User: A tryptophan on one of the target's strands meets several binder residues at this site. The target is a DUF4279 domain-containing protein from Streptomyces, and its partner is a 64-residue minibinder.

Target sequence: MNSPEYWTDVYTSLAITNADMDIDFVNDSLGLSGVPSDAPGPFVTTGPGWWAFTFDEQLAQDLDGQIAALVSQVAPRLDGVQRLREAGYAIQVAIAGTVESRAALYMTPEAASLLATLGLPVSFTTLTALGRPQEDPMAWLDD

Starting binder: SLEDAFKRIVRGSRTPEEAARELMKLVQSIPVKEFLTMLEMLKASKNPFVKAVHREVSRRLRSQ

A model of the two together, with the target as the first chain:
């Protein structure tokens, strides 16, 4: 069909890593420990050596909307971000999505400008390497 | 592999709630890149059981 060939199923996260991760220090530096957990919105997840603040389809279906939401939350906290970077934490915006056949990553100039205000590296990760529509990455479950 | 662990958990679970519980445990032992990949694998699926697993995982992530 004639749908635009854009990334789909996008997650946009502020991702923080450190071999000696101190979760409390991250939360304190960013001022994020008081967010209500049962409201729709972005969510914090932690794992070994990492902390991630993730925006998904509940906030915005597309990349531009997720970027705007992420920047609106992170920009007021850039002093905390800098404090973490000075303490040796690696910080990036991590964008993950599904890419159909040669689909472009579409981003408006406004979204690109917003990302630039954060001064952080941006990484992109996709499930599809072949440039074909991905019918179902979990299709093996039907065996 | 990590993809194999994802597959074993989902295939071996009787309910989406069981699968979600096990996947949330797995999150605590994987790098952030693998966590994001897991979310993408769940979100992109058209399988009804996996869609339910994705909803349940998302609910648990937001309630942390």
């Amino acid at each position: 069909m004639n749908s635009p060939e854009y990334w789909t199923d996008v997650y946009t996260s502020l991702a923080i890593t450190n071999a000696d991760m101190d979760i409390d220090f991250v939360n304190d530096s960013l001022g994020l420990s008081g967010v209500p957990s049962d409201a729709p919105g972005p969510f914090v997840t932690t794992g070994p050596g990492w902390w991630a603040f993730t925006f998904d389809e509940q906030l915005a279906q597309d990349l531009d909307g997720q970027i705007a939401a992420l920047v609106s939350q992170v920009a007021p906290r850039l002093d905390g971000v800098q404090r973490l970077r000075e303490a040796g934490y690696a910080i990036q915006v991590a964008i993950a999505g599904t890419v159909e056949s040669r689909a472009a990553l579409y981003m408006t100039p406004e979204a690109a400008s917003l990302l630039a205000t954060l001064g952080l590296p941006v990484s992109f990760t996709t499930l599809t390497a072949l440039g074909r529509p991905q019918e179902d990455p979990m299709a093996w479950l039907d065996d | 592999s990590l993809e194999d662990a994802f597959k074993r958990i989902v295939r071996g679970s009787r309910t989406p709630e069981e699968a979600a519980r096990e996947l949330m445990k797995l999150v605590q032992s994987i790098p952030v890149k693998e966590f994001l990949t897991m979310l993408e694998m769940l979100k992109a699926s058209k399988n009804p059981f996996v869609k339910a697993v994705h909803r349940e995982v998302s609910r648990r992530l937001r309630s942390q």

How do they fit together?

Advisor: Every complex described here is a computed model, and every binding outcome is a prediction drawn from it, not a measurement. That tryptophan is the target's Trp50, met by the binder's Val27, Ile30, Val32 and Phe35. The binder's third helix lies across the target's strands, its first helix touches target Trp140 and Leu141, and its fourth reaches target Phe43.

User: The first step puts isoleucine in place of the binder's Val32. What happens?

Advisor: Val32, in the third helix, rests on target Trp50. The variant scores about level with the start, which remains the running best. Isoleucine keeps that contact and adds target Ala52, but hydrogen bonds to target Tyr11 and Asp136 are lost elsewhere, possibly offsetting the gain.

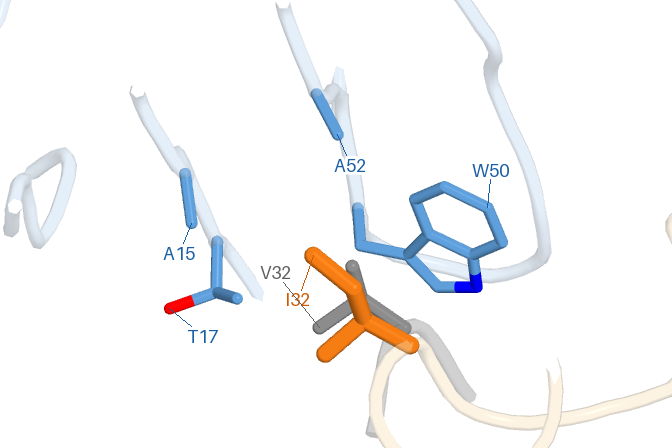
Isoleucine (orange) in place of Val32 (gray), with target Ala15, Thr17, Trp50 and Ala52 in blue. Throughout, dashed lines are the polar contacts of just the one model drawn; the text goes by what most predictions agree on, which may be fewer bonds.

User: What about serine in place of Pro31?

Advisor: Pro31 sits in the loop before the third helix and only grazes target Trp50. This design scores above the start and becomes the running best. Serine makes just as little contact, while binder Leu36 gains target Ala96 and binder Asn47 loses its hydrogen bonds. A more flexible loop may let the helix settle differently, though the contacts give no clear explanation.

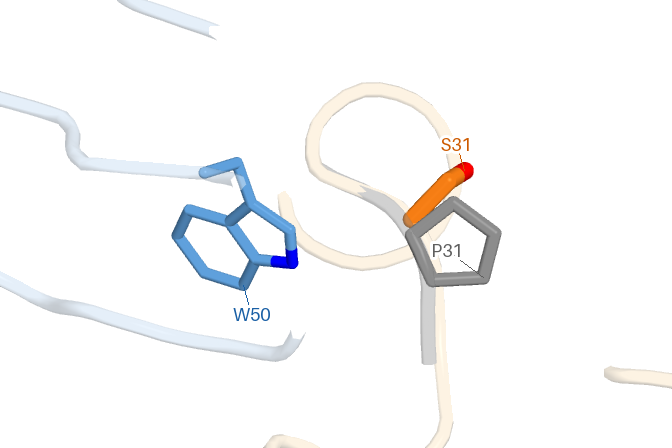
Serine in place of Pro31, beside target Trp50.

User: And serine in place of Val27?

Advisor: Val27, in the second helix, leans against target Trp50. The variant is expected to be a far weaker binder, so valine stays. Serine merely brushes target Gly47, Pro48 and Trp50, and is probably too small and polar to cover the indole ring.

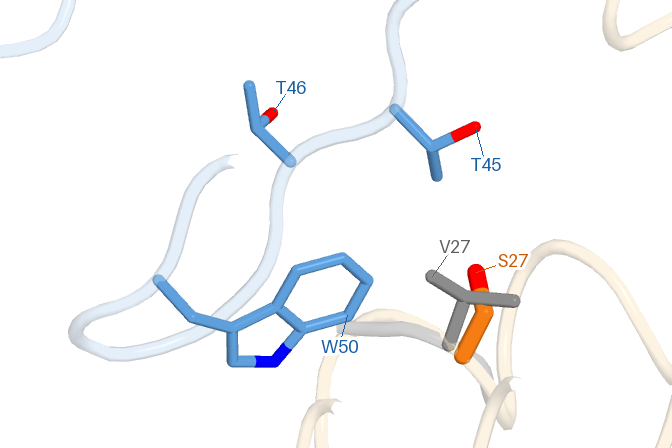
Serine in place of Val27, with target Thr45, Thr46 and Trp50.

User: How does aspartate in place of Leu61 fare?

Advisor: Leu61, in the fourth helix, covers target Phe43 and Thr45. The substitution scores far below the running best and is dropped. Aspartate finds no stable contact, the binder shifts, and its Arg62 loses both target Phe43 and the salt bridge to target Asp56. A charge is probably costly where leucine shields a largely nonpolar patch.

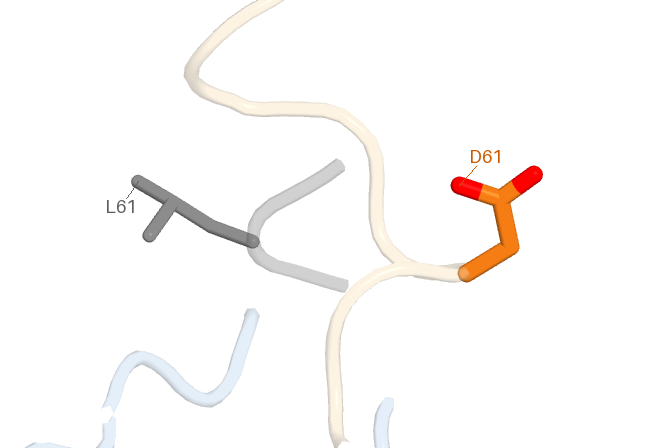
Aspartate in place of Leu61, with the previous binder overlaid on the new pose.

User: What does serine in place of Val32 do?

Advisor: Valine here lies against target Trp50. With serine the design is expected to be a weaker binder, and it is set aside. Serine still reaches the tryptophan, but packing rearranges elsewhere, with binder Leu61 losing target Thr45. A small hydroxyl side chain likely offers the ring less nonpolar surface than valine or isoleucine does.

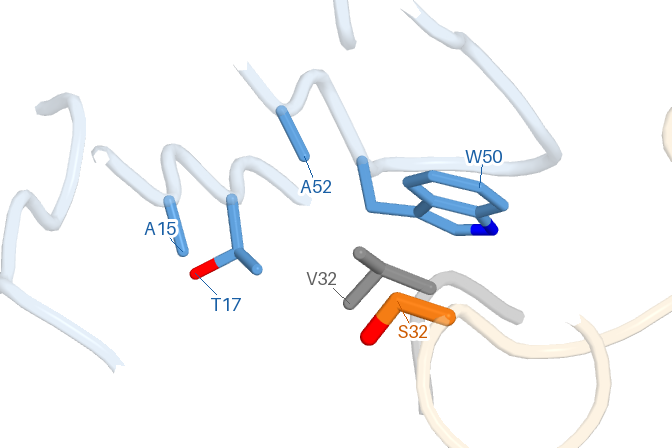
Serine in place of Val32, with target Ala15, Thr17, Trp50 and Ala52.

User: Suppose methionine goes in place of Phe6.

Advisor: In the running best, Phe6 of the first helix contacts target Met138 and Trp140. Methionine scores above it and is carried forward with Ser31. The new side chain only skims Trp140 in this model, and binder Leu36 leaves target Ala96, so the contacts do not account for the gain.

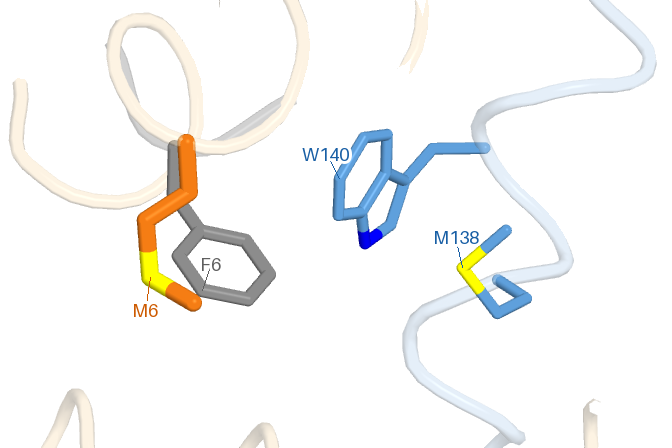
Methionine in place of Phe6, near target Met138 and Trp140.

User: What about leucine in place of Phe35?

Advisor: Phe35, in the third helix, presses against target Thr45 and Trp50. Leucine scores far below the running best and is not kept. The modeling yields no reliable placement for this binder, so its contacts cannot be read. Leucine is also hydrophobic, which suggests that the ring's size or flat shape matters.

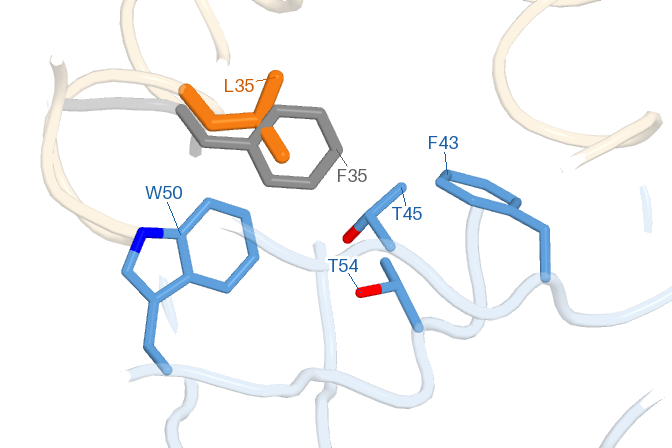
Leucine in place of Phe35, with target Phe43, Thr45, Trp50 and Thr54.

User: And leucine in place of Arg62?

Advisor: Arg62, in the fourth helix, lies along target Phe43 and Gln58, hydrogen bonds to that glutamine and forms a salt bridge with target Asp56. A much weaker binder is expected from this step, so arginine stays. Leucine retains only Phe43. It cannot replace the polar interactions, which probably explains the drop.

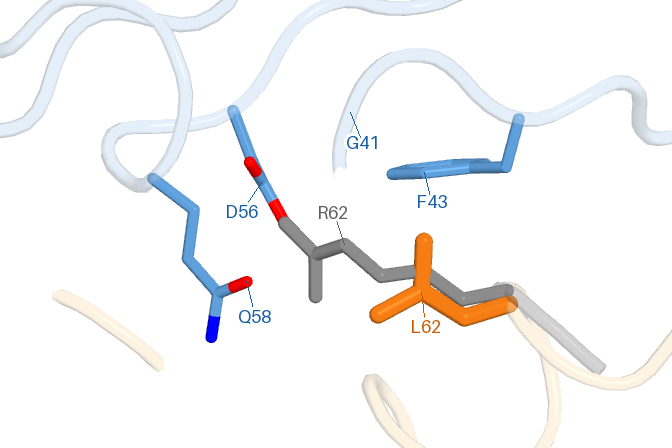
Leucine in place of Arg62, with target Phe43, Asp56 and Gln58.

User: What comes of valine in place of Glu40?

Advisor: Glu40, in the third helix, touches target Tyr11, Ala96 and Gly97, and hydrogen bonds to target Thr98 and the Gly97 backbone. The valine design is expected to be a stronger binder and becomes the running best. Valine gives up the hydrogen bonds, keeps the packing and adds target Leu127, while its helix gains contacts with target Ala15, Ser13 and Asp9. This mostly nonpolar patch may prefer a compact hydrophobic group to a carboxylate that must shed water.

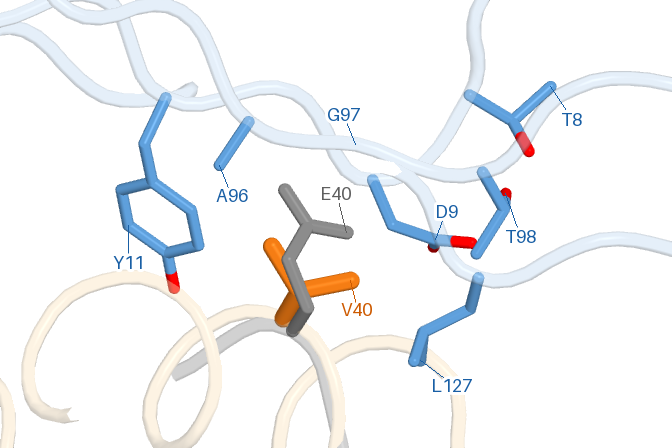
Valine in place of Glu40, with target Tyr11, Ala96, Gly97, Thr98 and Leu127.

User: How about histidine in place of Ala44?

Advisor: Ala44 ends the third helix, against target Asp9 and Pro137. The two designs score about the same, and alanine remains. Histidine hydrogen bonds to Asp9 and reaches target Thr98 and Leu127 but leaves Pro137, apparently an even trade.

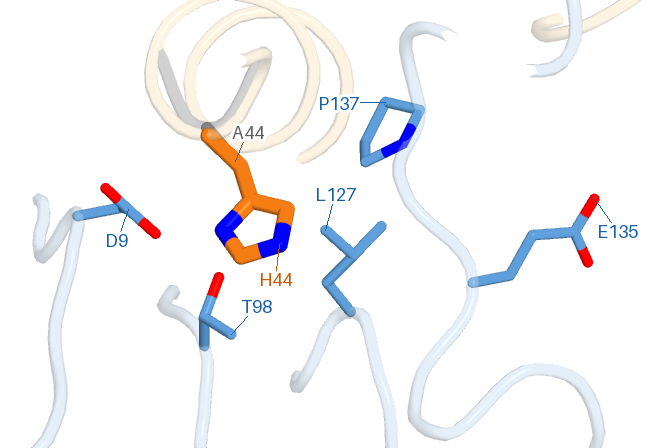
Histidine in place of Ala44, with target Asp9, Thr98, Leu127 and Pro137.

User: What does valine in place of Ile30 do?

Advisor: Ile30, a loop residue, hydrogen bonds to target Trp50 through its backbone. Predicted binding is essentially unchanged, so the running best stands. Valine makes the same bond, which plausibly depends little on the side chain's length.

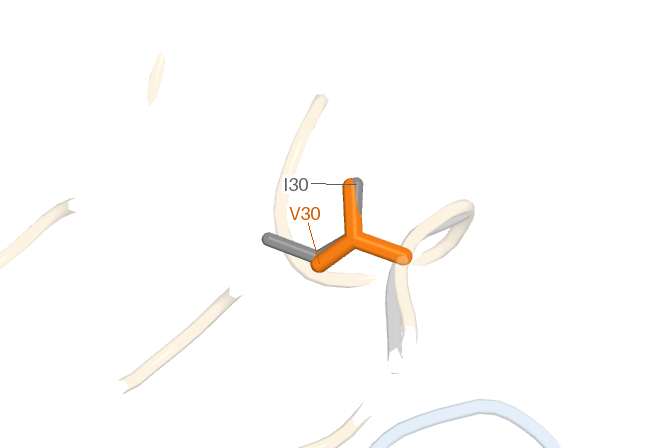
Valine in place of the binder's Ile30.

User: And arginine in place of Phe35?

Advisor: The phenyl ring sits on target Thr45 and Trp50. Arginine scores far below it and is discarded. It still touches Trp50 and hydrogen bonds to target Thr45 and Thr54, but the binder loses a hydrogen bond to target Trp140 and packing against target Leu141. The new bonds probably cannot repay removing the ring and partly burying a charge.

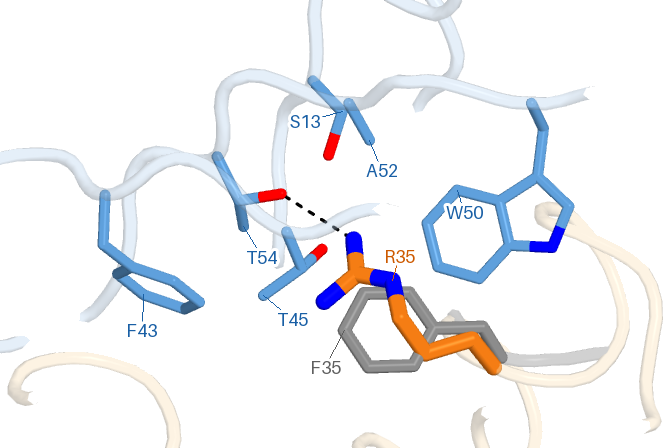
Arginine in place of Phe35, with target Thr45, Trp50 and Thr54.

User: What about tyrosine in place of Phe35?

Advisor: The same contacts with target Thr45 and Trp50 are at stake. This variant scores on a par with the running best, which keeps phenylalanine. Tyrosine preserves both contacts and adds a hydrogen bond to Thr45. Taken with leucine and arginine, this points to the aromatic ring as the feature that counts.

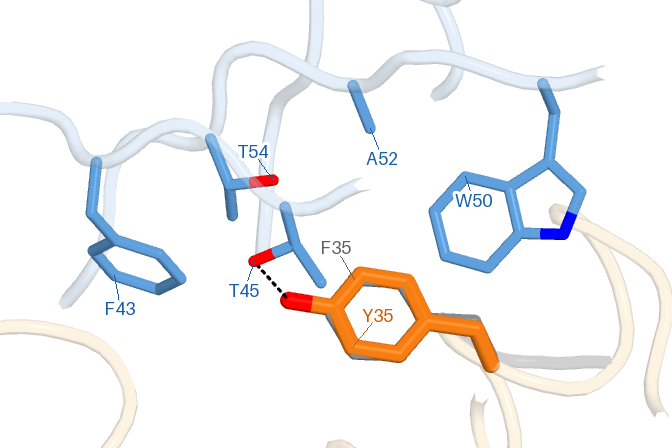
Tyrosine in place of Phe35, with target Phe43, Thr45 and Trp50.

User: How does aspartate in place of Ser29 compare?

Advisor: Ser29, at the end of the second helix, has only a glancing contact with target Pro48. The substitution makes no appreciable difference to the prediction and is not adopted. Aspartate stays equally peripheral, so its charge probably remains in water.

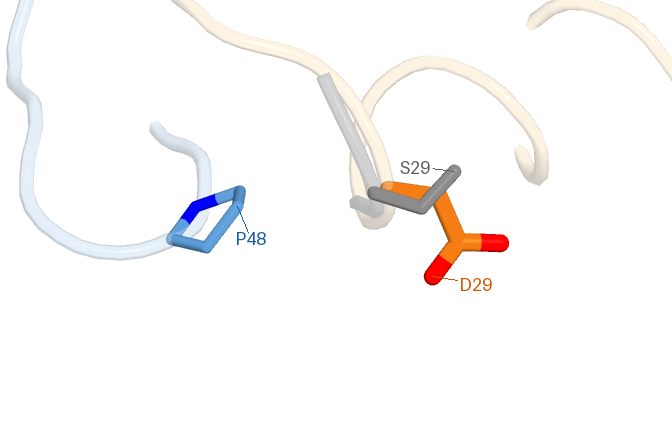
Aspartate in place of Ser29, near target Pro48.

User: Suppose glutamine goes in place of Leu36.

Advisor: Leu36, in the third helix, meets target Ser13. Glutamine scores about even with it, and leucine is retained. The amide hydrogen bonds to Ser13 and the backbone of target Ala94, and the side chain rests on Ala94 and target Ala96. Those bonds may just cover the cost of taking the amide out of water.

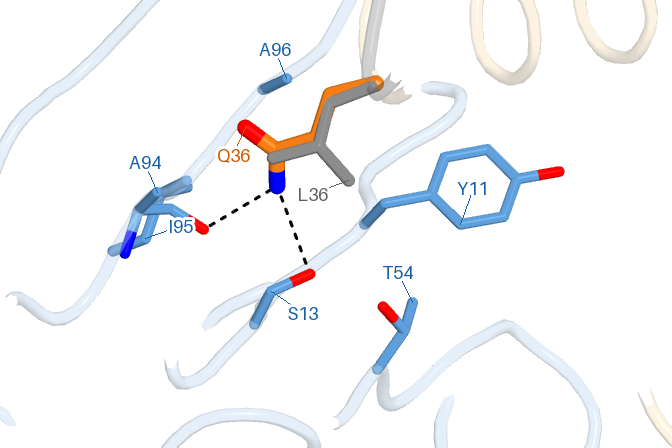
Glutamine in place of Leu36, with target Ser13, Ala94 and Ala96.

User: What happens with tyrosine in place of Val32?

Advisor: Val32 now touches target Ala15 as well as Trp50. The variant is expected to be a far weaker binder, leaving the running best as it is. Tyrosine keeps both contacts and adds target Ala52, but binder Leu36 loses target Ser13 and binder Arg62 loses its hydrogen bond to target Gln58. The ring may be too bulky here, nudging the binder out of alignment.

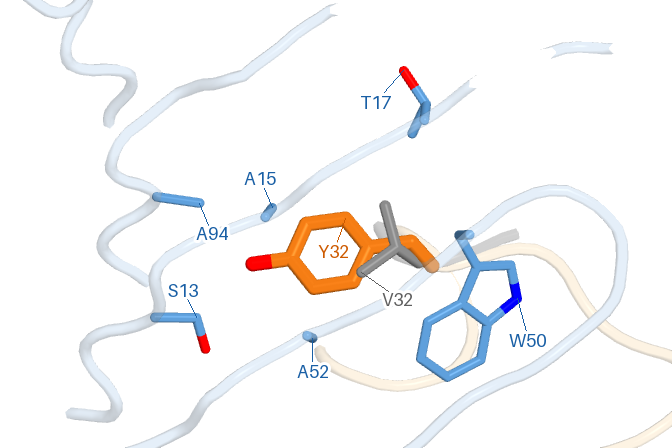
Tyrosine in place of Val32, with target Ala15, Trp50 and Ala52.

User: And glutamate in place of Asp4?

Advisor: Asp4, early in the first helix, has no lasting contact with the target. The design scores much as before, so aspartate stays. Glutamate makes no stable contact either and carries the same charge, which likely leaves the interface undisturbed.

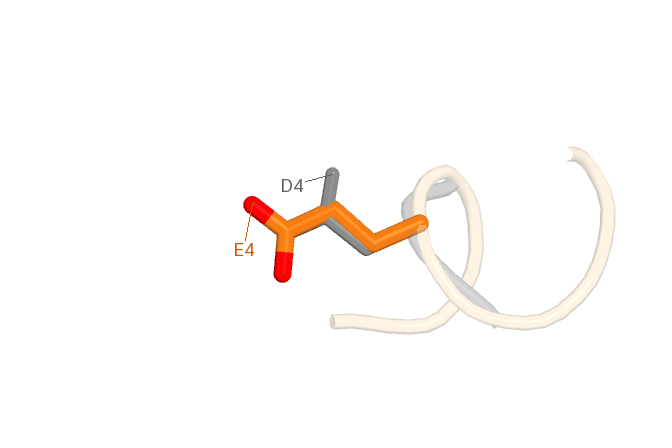
Glutamate in place of the binder's Asp4.

User: What about isoleucine in place of Lys33?

Advisor: Lys33, in the third helix, lies against target Thr125. This step scores level with the running best and is not carried forward. Isoleucine keeps the contact, suggesting that lysine's charge matters little here. Binder Arg11 loses its salt bridge to target Asp143 without evident cost.

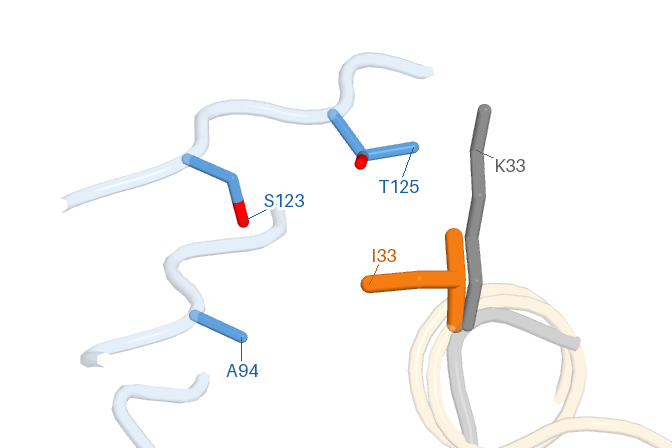
Isoleucine in place of Lys33, with target Ala94, Ser123 and Thr125.

User: Which design comes out best overall?

Advisor: It has methionine in place of Phe6, serine in place of Pro31 and valine in place of Glu40. It scores far above the start, and its interface is predicted with confidence.

Best design: SLEDAMKRIVRGSRTPEEAARELMKLVQSISVKEFLTMLVMLKASKNPFVKAVHREVSRRLRSQ

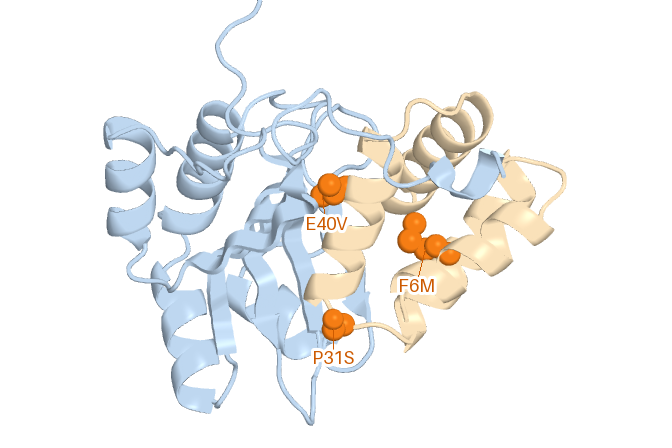
The whole final complex, with the target pale blue, the binder pale orange and the side chains that differ from the start as orange spheres.

User: What does this target want from a binder?

Advisor: The predictions favor a closely fitted hydrophobic cover for target Trp50. On the binder, that means a nonpolar residue such as valine at 27, valine or isoleucine at 32, and phenylalanine or tyrosine at 35. Around target Phe43, they favor binder Leu61 for packing and Arg62 for reaching target Asp56 and Gln58. Over target Tyr11, Ala96 and Leu127, valine is preferred to glutamate at binder position 40. Serine at 31 and methionine at 6 are also favored, for less clear reasons, although Met6 does rest on target Met138 in the final model.

Binder positions 4, 29, 30, 33, 36 and 44 each tolerate the one alternative tried, and extra hydrogen bonds alone bring no predicted gain. The models argue against serine at 27 or 32, a bulky ring at 32, leucine or arginine at 35, aspartate at 61, and giving up arginine's polar contacts at 62.